The target is the type I-E CRISPR-associated protein Cas6/Cse3/CasE from an unclassified Moritella, a family that cuts CRISPR precursor RNA into guide RNAs. The sequence used may be one domain of it.

Target sequence: MLYEYILNSDLDPNEVYNLHQKVMDHYTAGGDAIVESGGNKRPIWRSMPSENGCMLLVRSLAKPLSETPSILSRELQHTLNDEVRFNVRLSLSERKPVFDDNNVQIKTTEKIVHRDNVHQWLSELLFKHGLELENCSLISECKIPMKKKKYYIIAADFVFNAKIVDLEKFEYAYKYGIGRQKAFGFGLLLGGK

The binder is a 63-residue minibinder made of three helices.

Starting design: DKEFEEIFDKLYKRIKKILEKKKGPLTPSEDFFMRSGIFYALILIELGEDPDKVIEKFVDLLE

Helix 2 supplies most of the modelled interface. F32 has the broadest contact, against target residues I6, R46, S47, M48, M55, L56, L57 and L190. Near it, F33 lies against the L190–G192 loop, P28 meets E4, Y5, I6, S70 and L72, and R35 and F39 reach M48. Further along, Y40 touches I139 and hydrogen-bonds to D157. Helix 1 contributes E5, close to the target's E51, and helix 3 contributes D60 and L61, near R85 and V159. Every structure and every effect on binding described here is computed, a reasonable estimate from a prediction model and not a measurement; whether any of these designs binds in reality is unknown.

## Trial 1: E5N

In simulations of the complex with the target, the E5N variant is predicted to bind more favorably than the running best, here the starting design, and it is carried forward. Binder residue E5, on helix 1, sits beside the target's E51, so two negative charges lie close together. N5 still touches E51 but carries no charge. Relief of that repulsion is the likely reason for the predicted gain.

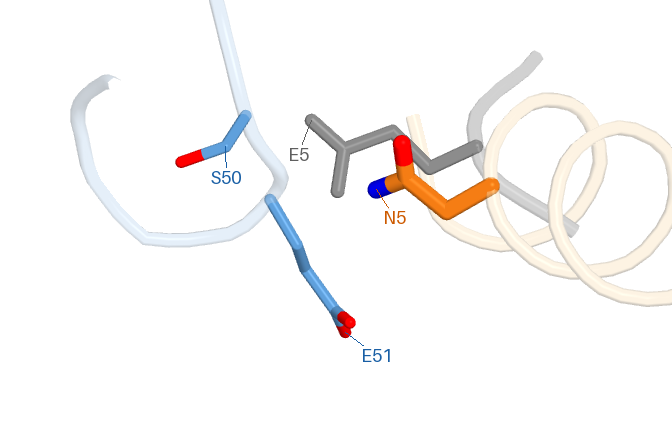
Close-up of E5N, with the old side chain in gray, the new one in orange and target residues S50 and E51 in blue. Here and below, any dashes link polar atoms that lie close in one sampled model; a bond that most other predictions lack is treated as absent in the text.

## Trial 2: S29D and F32W

The predicted effect of the paired S29D and F32W substitutions on target engagement is a large reduction relative to the running best, which stays unchanged. Both positions are on helix 2. Before the change, S29 hydrogen-bonds to the target's R59 and to the backbone of G191, while F32 fills a mostly hydrophobic site that includes I6, M48, M55, L56, L57 and L190. The model finds no reliable placement for the double variant. Tryptophan's extra bulk may be too much for the F32 site, but the pair cannot show which substitution does the harm.

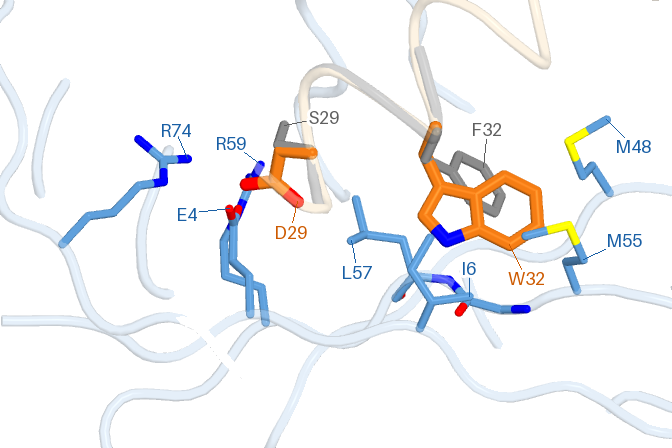
Close-up of S29D and F32W, the variant laid onto the earlier design's pose, with target residues including I6, M55, L57 and R59.

## Trial 3: E30S

Introduced into the running best, E30S produces a large predicted loss in binding to the target, and it is not kept. E30, on helix 2, rests against G192 in the target's C-terminal loop. Serine is shorter and uncharged, and with it the model no longer settles on a trustworthy pose. Losing the contact with G192 does not by itself explain so large an effect.

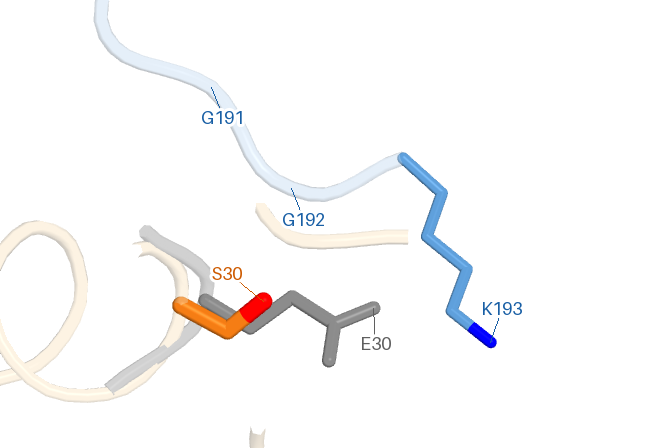
Close-up of E30S, the variant laid onto the earlier design's pose, with target residues G191, G192 and K193.

## Trial 4: S36I

In simulations of the complex with the target, the S36I variant is predicted to bind more favorably than the running best and replaces it. S36, on helix 2, makes only marginal contact with M48 and L190. I36 lies firmly against both and also reaches R46. Nearby, F33 gains contact with N87, and Y40 with S140. A larger, greasy side chain probably suits this spot because M48 and L190 are themselves hydrophobic.

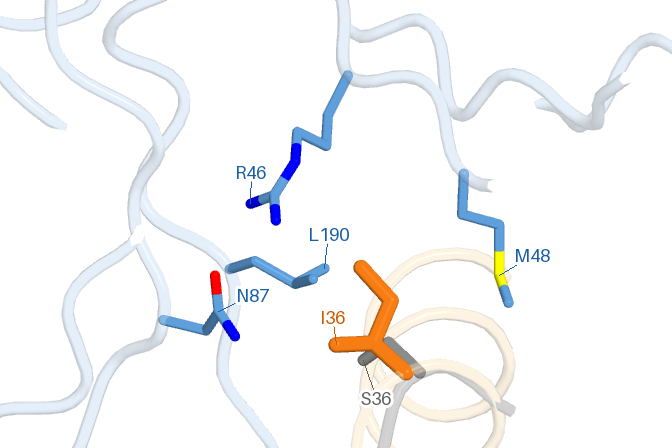
Close-up of S36I, with target residues R46, M48, N87 and L190.

## Trial 5: F33N

The predicted effect of F33N on target engagement is a large reduction relative to the running best, which is retained. F33, on helix 2, covers N87, L190, G191 and G192. Asparagine is smaller and polar, with no aromatic ring to spread over this surface, and the model cannot place the variant with confidence. Loss of that broad contact is a plausible cause.

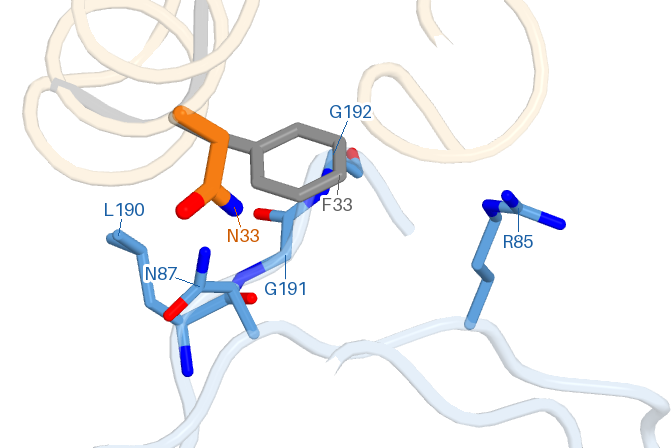
Close-up of F33N, the variant laid onto the earlier design's pose, with target residues R85, N87, L190, G191 and G192.

## Trial 6: F32Y

Introduced into the running best, F32Y produces a large predicted loss in binding to the target and is dropped. The substitution adds only a hydroxyl group to F32, which is held among R46, S47, M48, M55, L56, L57 and L190. No dependable pose emerges for Y32. The likely problem is a polar group brought into a mainly hydrophobic site.

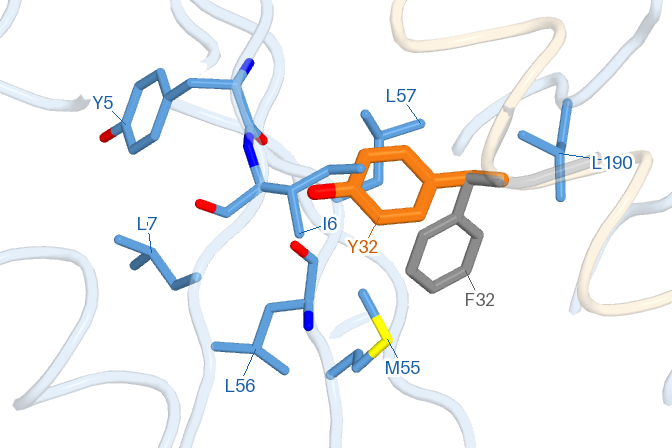
Close-up of F32Y, the variant laid onto the earlier design's pose, with target residues including I6, M55, L56, L57 and L190.

## Trial 7: Y40Q

In simulations of the complex with the target, the Y40Q variant is predicted to bind more favorably than the running best and becomes the new one. Y40, on helix 2, touches I139 and S140 and hydrogen-bonds to D157. Q40 keeps the I139 contact and the D157 bond, gives up S140, and adds a hydrogen bond to N87. On helix 3, the backbone of K57 now bonds to R85, K57 also touches S137, and F58 meets I139. Contacts from N5 to E51 and from L61 to R85 disappear. The additional polar pairing probably outweighs the lost aromatic ring.

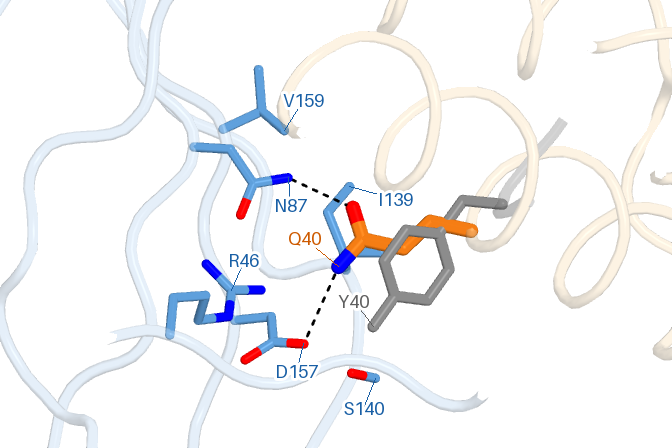
Close-up of Y40Q, with target residues including N87, I139, S140 and D157.

## Trial 8: Q40D

The predicted effect of Q40D on target engagement is a reduction relative to the running best, so Q40 stays. D40 still touches I139, but the hydrogen bonds to N87 and D157 are both gone. The helix 3 contacts that appeared with Q40, from K57 to R85 and S137 and from F58 to I139, vanish too, while N5 to E51 and L61 to R85 return. A negative charge near the target's D157 is likely to be unfavorable where neutral glutamine can pair.

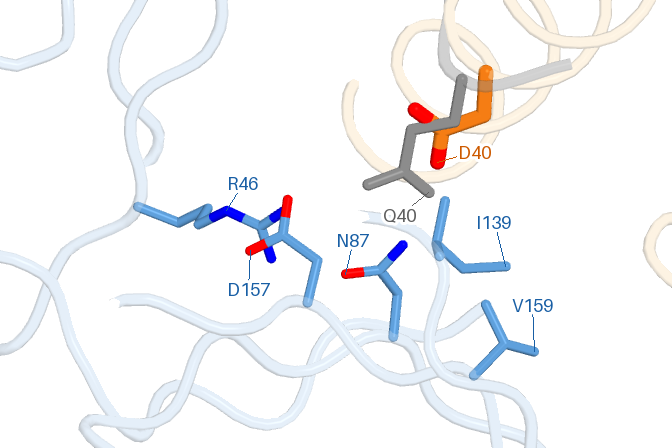
Close-up of Q40D, with target residues R46, N87, I139, D157 and V159.

## Trial 9: F32Y

Introduced into the running best, which now also carries S36I and Y40Q, F32Y again produces a large predicted loss in binding to the target and is not adopted. This time a pose can be read. Of all the target residues that F32 touches, Y32 keeps only I6 and L57, and S29 loses its hydrogen bond to the backbone of G191. The result fits the earlier inference that this site tolerates the added hydroxyl poorly.

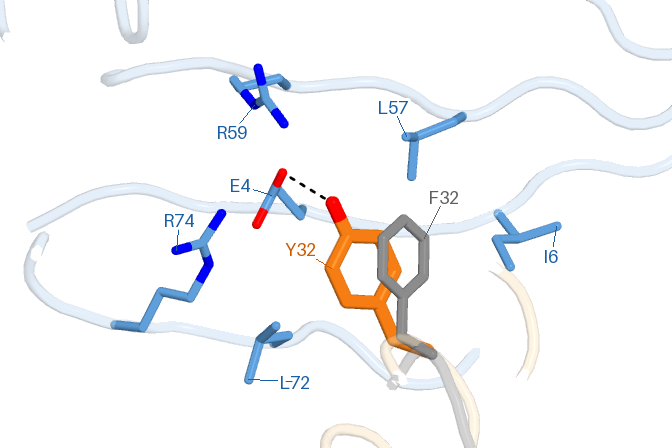
Close-up of F32Y, the old binder laid onto the new pose, with target residues including I6, L57, R59 and L72.

## Trial 10: F33W

In simulations of the complex with the target, the F33W variant is predicted to bind far less favorably than the running best, which remains in place. F33 covers N87, L190, G191 and G192; W33 holds none of them steadily, and the whole pose shifts. S29 loses the G191 backbone, E30 loses G192 and I36 loses R46. Tryptophan is aromatic but larger, so size is the probable obstacle.

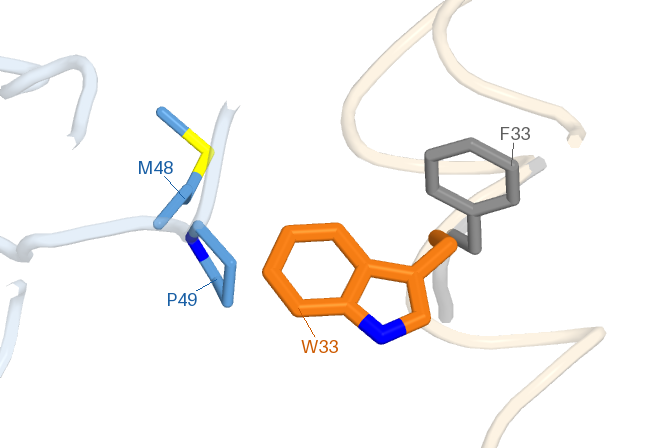
Close-up of F33W, the old binder laid onto the new pose, with target residues M48 and P49.

## Trial 11: E30P

The predicted effect of E30P on target engagement is a large reduction relative to the running best, and E30 is kept. E30 touches only G192, yet with P30 the model offers no convincing pose. Proline fits poorly inside a helix, so damage to helix 2 itself is a more likely cause than the loss of that contact.

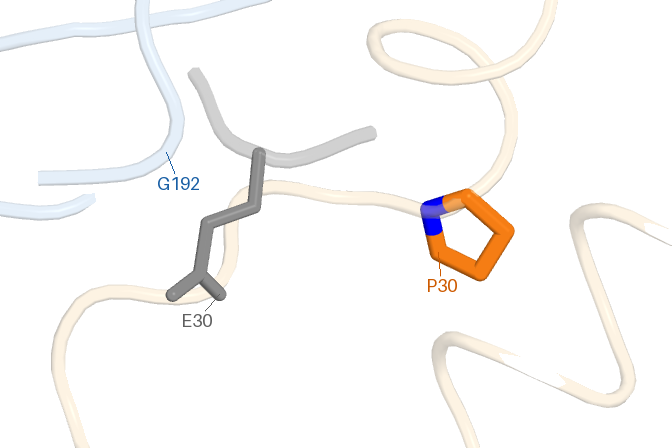
Close-up of E30P, the variant laid onto the earlier design's pose, with target residue G192.

## Trial 12: K57G

Introduced into the running best, K57G produces a predicted loss in binding to the target, and it is rejected. K57, on helix 3, bonds to R85 through its backbone and touches S137. G57 has no lasting target contact. Its neighbors suffer as well: F58 leaves I139 and V159, and D60 loses a salt bridge with R85. Glycine has no side chain and loosens helices, which may unsettle this whole edge.

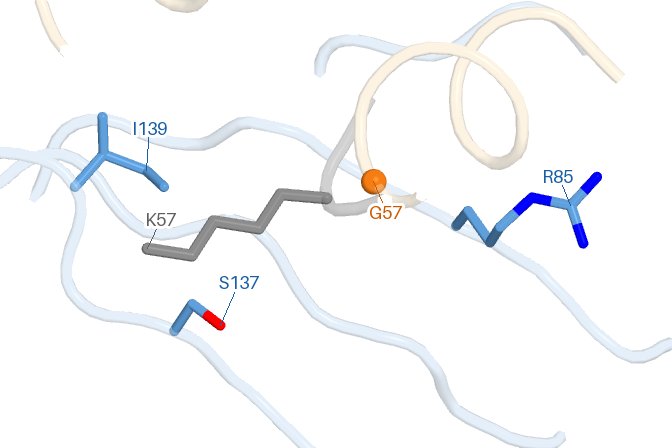
Close-up of K57G, with target residues R85, S137 and I139.

## Trial 13: F33Y and F39Y

In simulations of the complex with the target, the variant with both F33Y and F39Y is predicted to bind more favorably than the running best and takes its place. Both positions are on helix 2. Y33 keeps all of F33's contacts, with N87, L190, G191 and G192, and Y39 keeps F39's, with M48 and P49. The backbone of E56 gains a hydrogen bond to R85, while S29 loses the G191 backbone, E30 loses G192 and F58 loses I139. The contacts do not clearly explain the gain, and it cannot be assigned to either tyrosine alone.

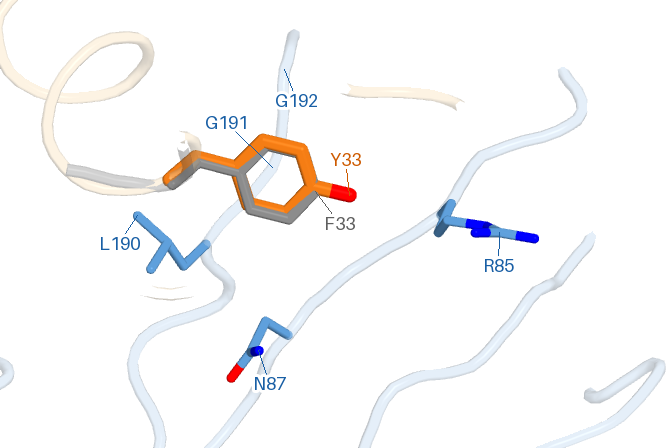
Close-up of F33Y, with target residues R85, N87, L190, G191 and G192.

## Trial 14: K53A

The predicted effect of K53A on target engagement is comparable to the running best, which is left as it is. Neither K53 nor A53, on helix 3, has a lasting contact with the target. Elsewhere E30 regains G192 and F58 loses V159. A position away from the interface would be expected to matter little.

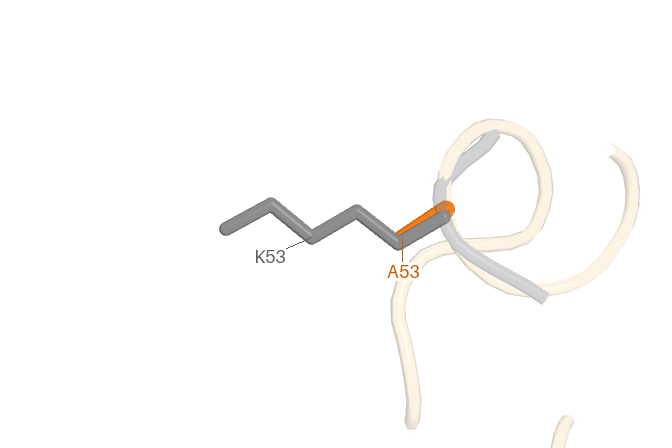
Close-up of K53A, where no target residue is close enough to be drawn.

## Trial 15: F32L

Introduced into the running best, F32L produces a large predicted loss in binding to the target and is not carried forward. F32 again touches I6, R46, S47, M48, M55, L56, L57 and L190. Leucine is hydrophobic too, but it is smaller and has no aromatic ring, and the model gives no reliable pose. Greasiness alone therefore seems insufficient here.

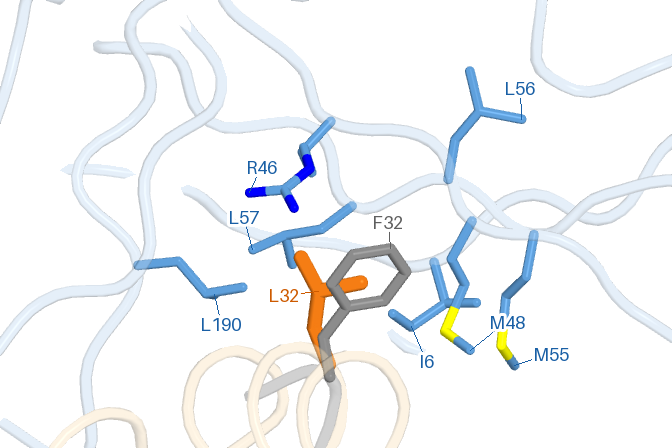
Close-up of F32L, the variant laid onto the earlier design's pose, with target residues including I6, M48, M55, L56, L57 and L190.

## Overall best design

The best design is the one reached in trial 13. It carries E5N, S36I, Y40Q, F33Y and F39Y, and is predicted to bind far better than the starting design.

Final design: DKEFNEIFDKLYKRIKKILEKKKGPLTPSEDFYMRIGIYQALILIELGEDPDKVIEKFVDLLE

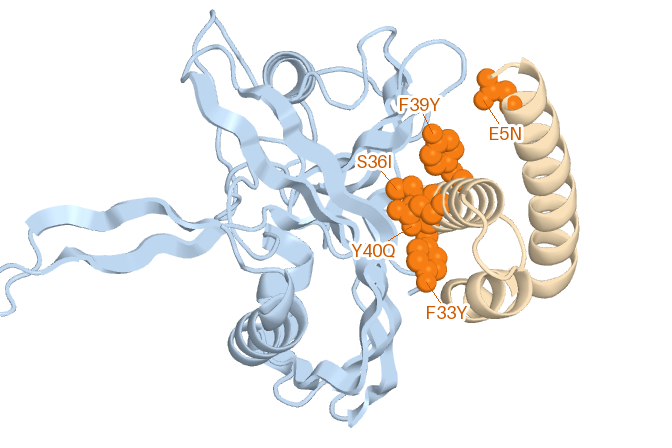
The whole final complex, with the target in pale blue, the binder in pale orange and the side chains that differ from the start as orange spheres.

## What this target wants from a binder

The predictions favor a helix centered on phenylalanine at 32, set among I6, M48, M55, L56, L57 and L190. Tyrosine and leucine there are each predicted to be much worse, and tryptophan fails in the one pair that contains it. Position 33, over N87 and the L190–G192 loop, favors a phenylalanine-sized aromatic: asparagine and tryptophan lose heavily, while tyrosine is accepted alongside F39Y. Position 36 favors a hydrophobic side chain such as isoleucine against M48 and L190.

Around this core, polarity and charge need matching. Position 40 favors neutral glutamine, which can pair with N87 and D157; aspartate there loses both bonds. Near E51, neutral asparagine is preferred to glutamate at position 5. On helix 3, K57 is better kept than replaced by glycine, beside a stretch that engages R85, S137 and V159. E30 should also stay, since serine and proline both cost heavily, although its contact with G192 does not explain why. Position 53 appears free to vary, at least to alanine.

The predictions advise against extra bulk at 33, any of the tried replacements at 32, negative charge at 5 or 40, and helix-disrupting residues at 30 and 57.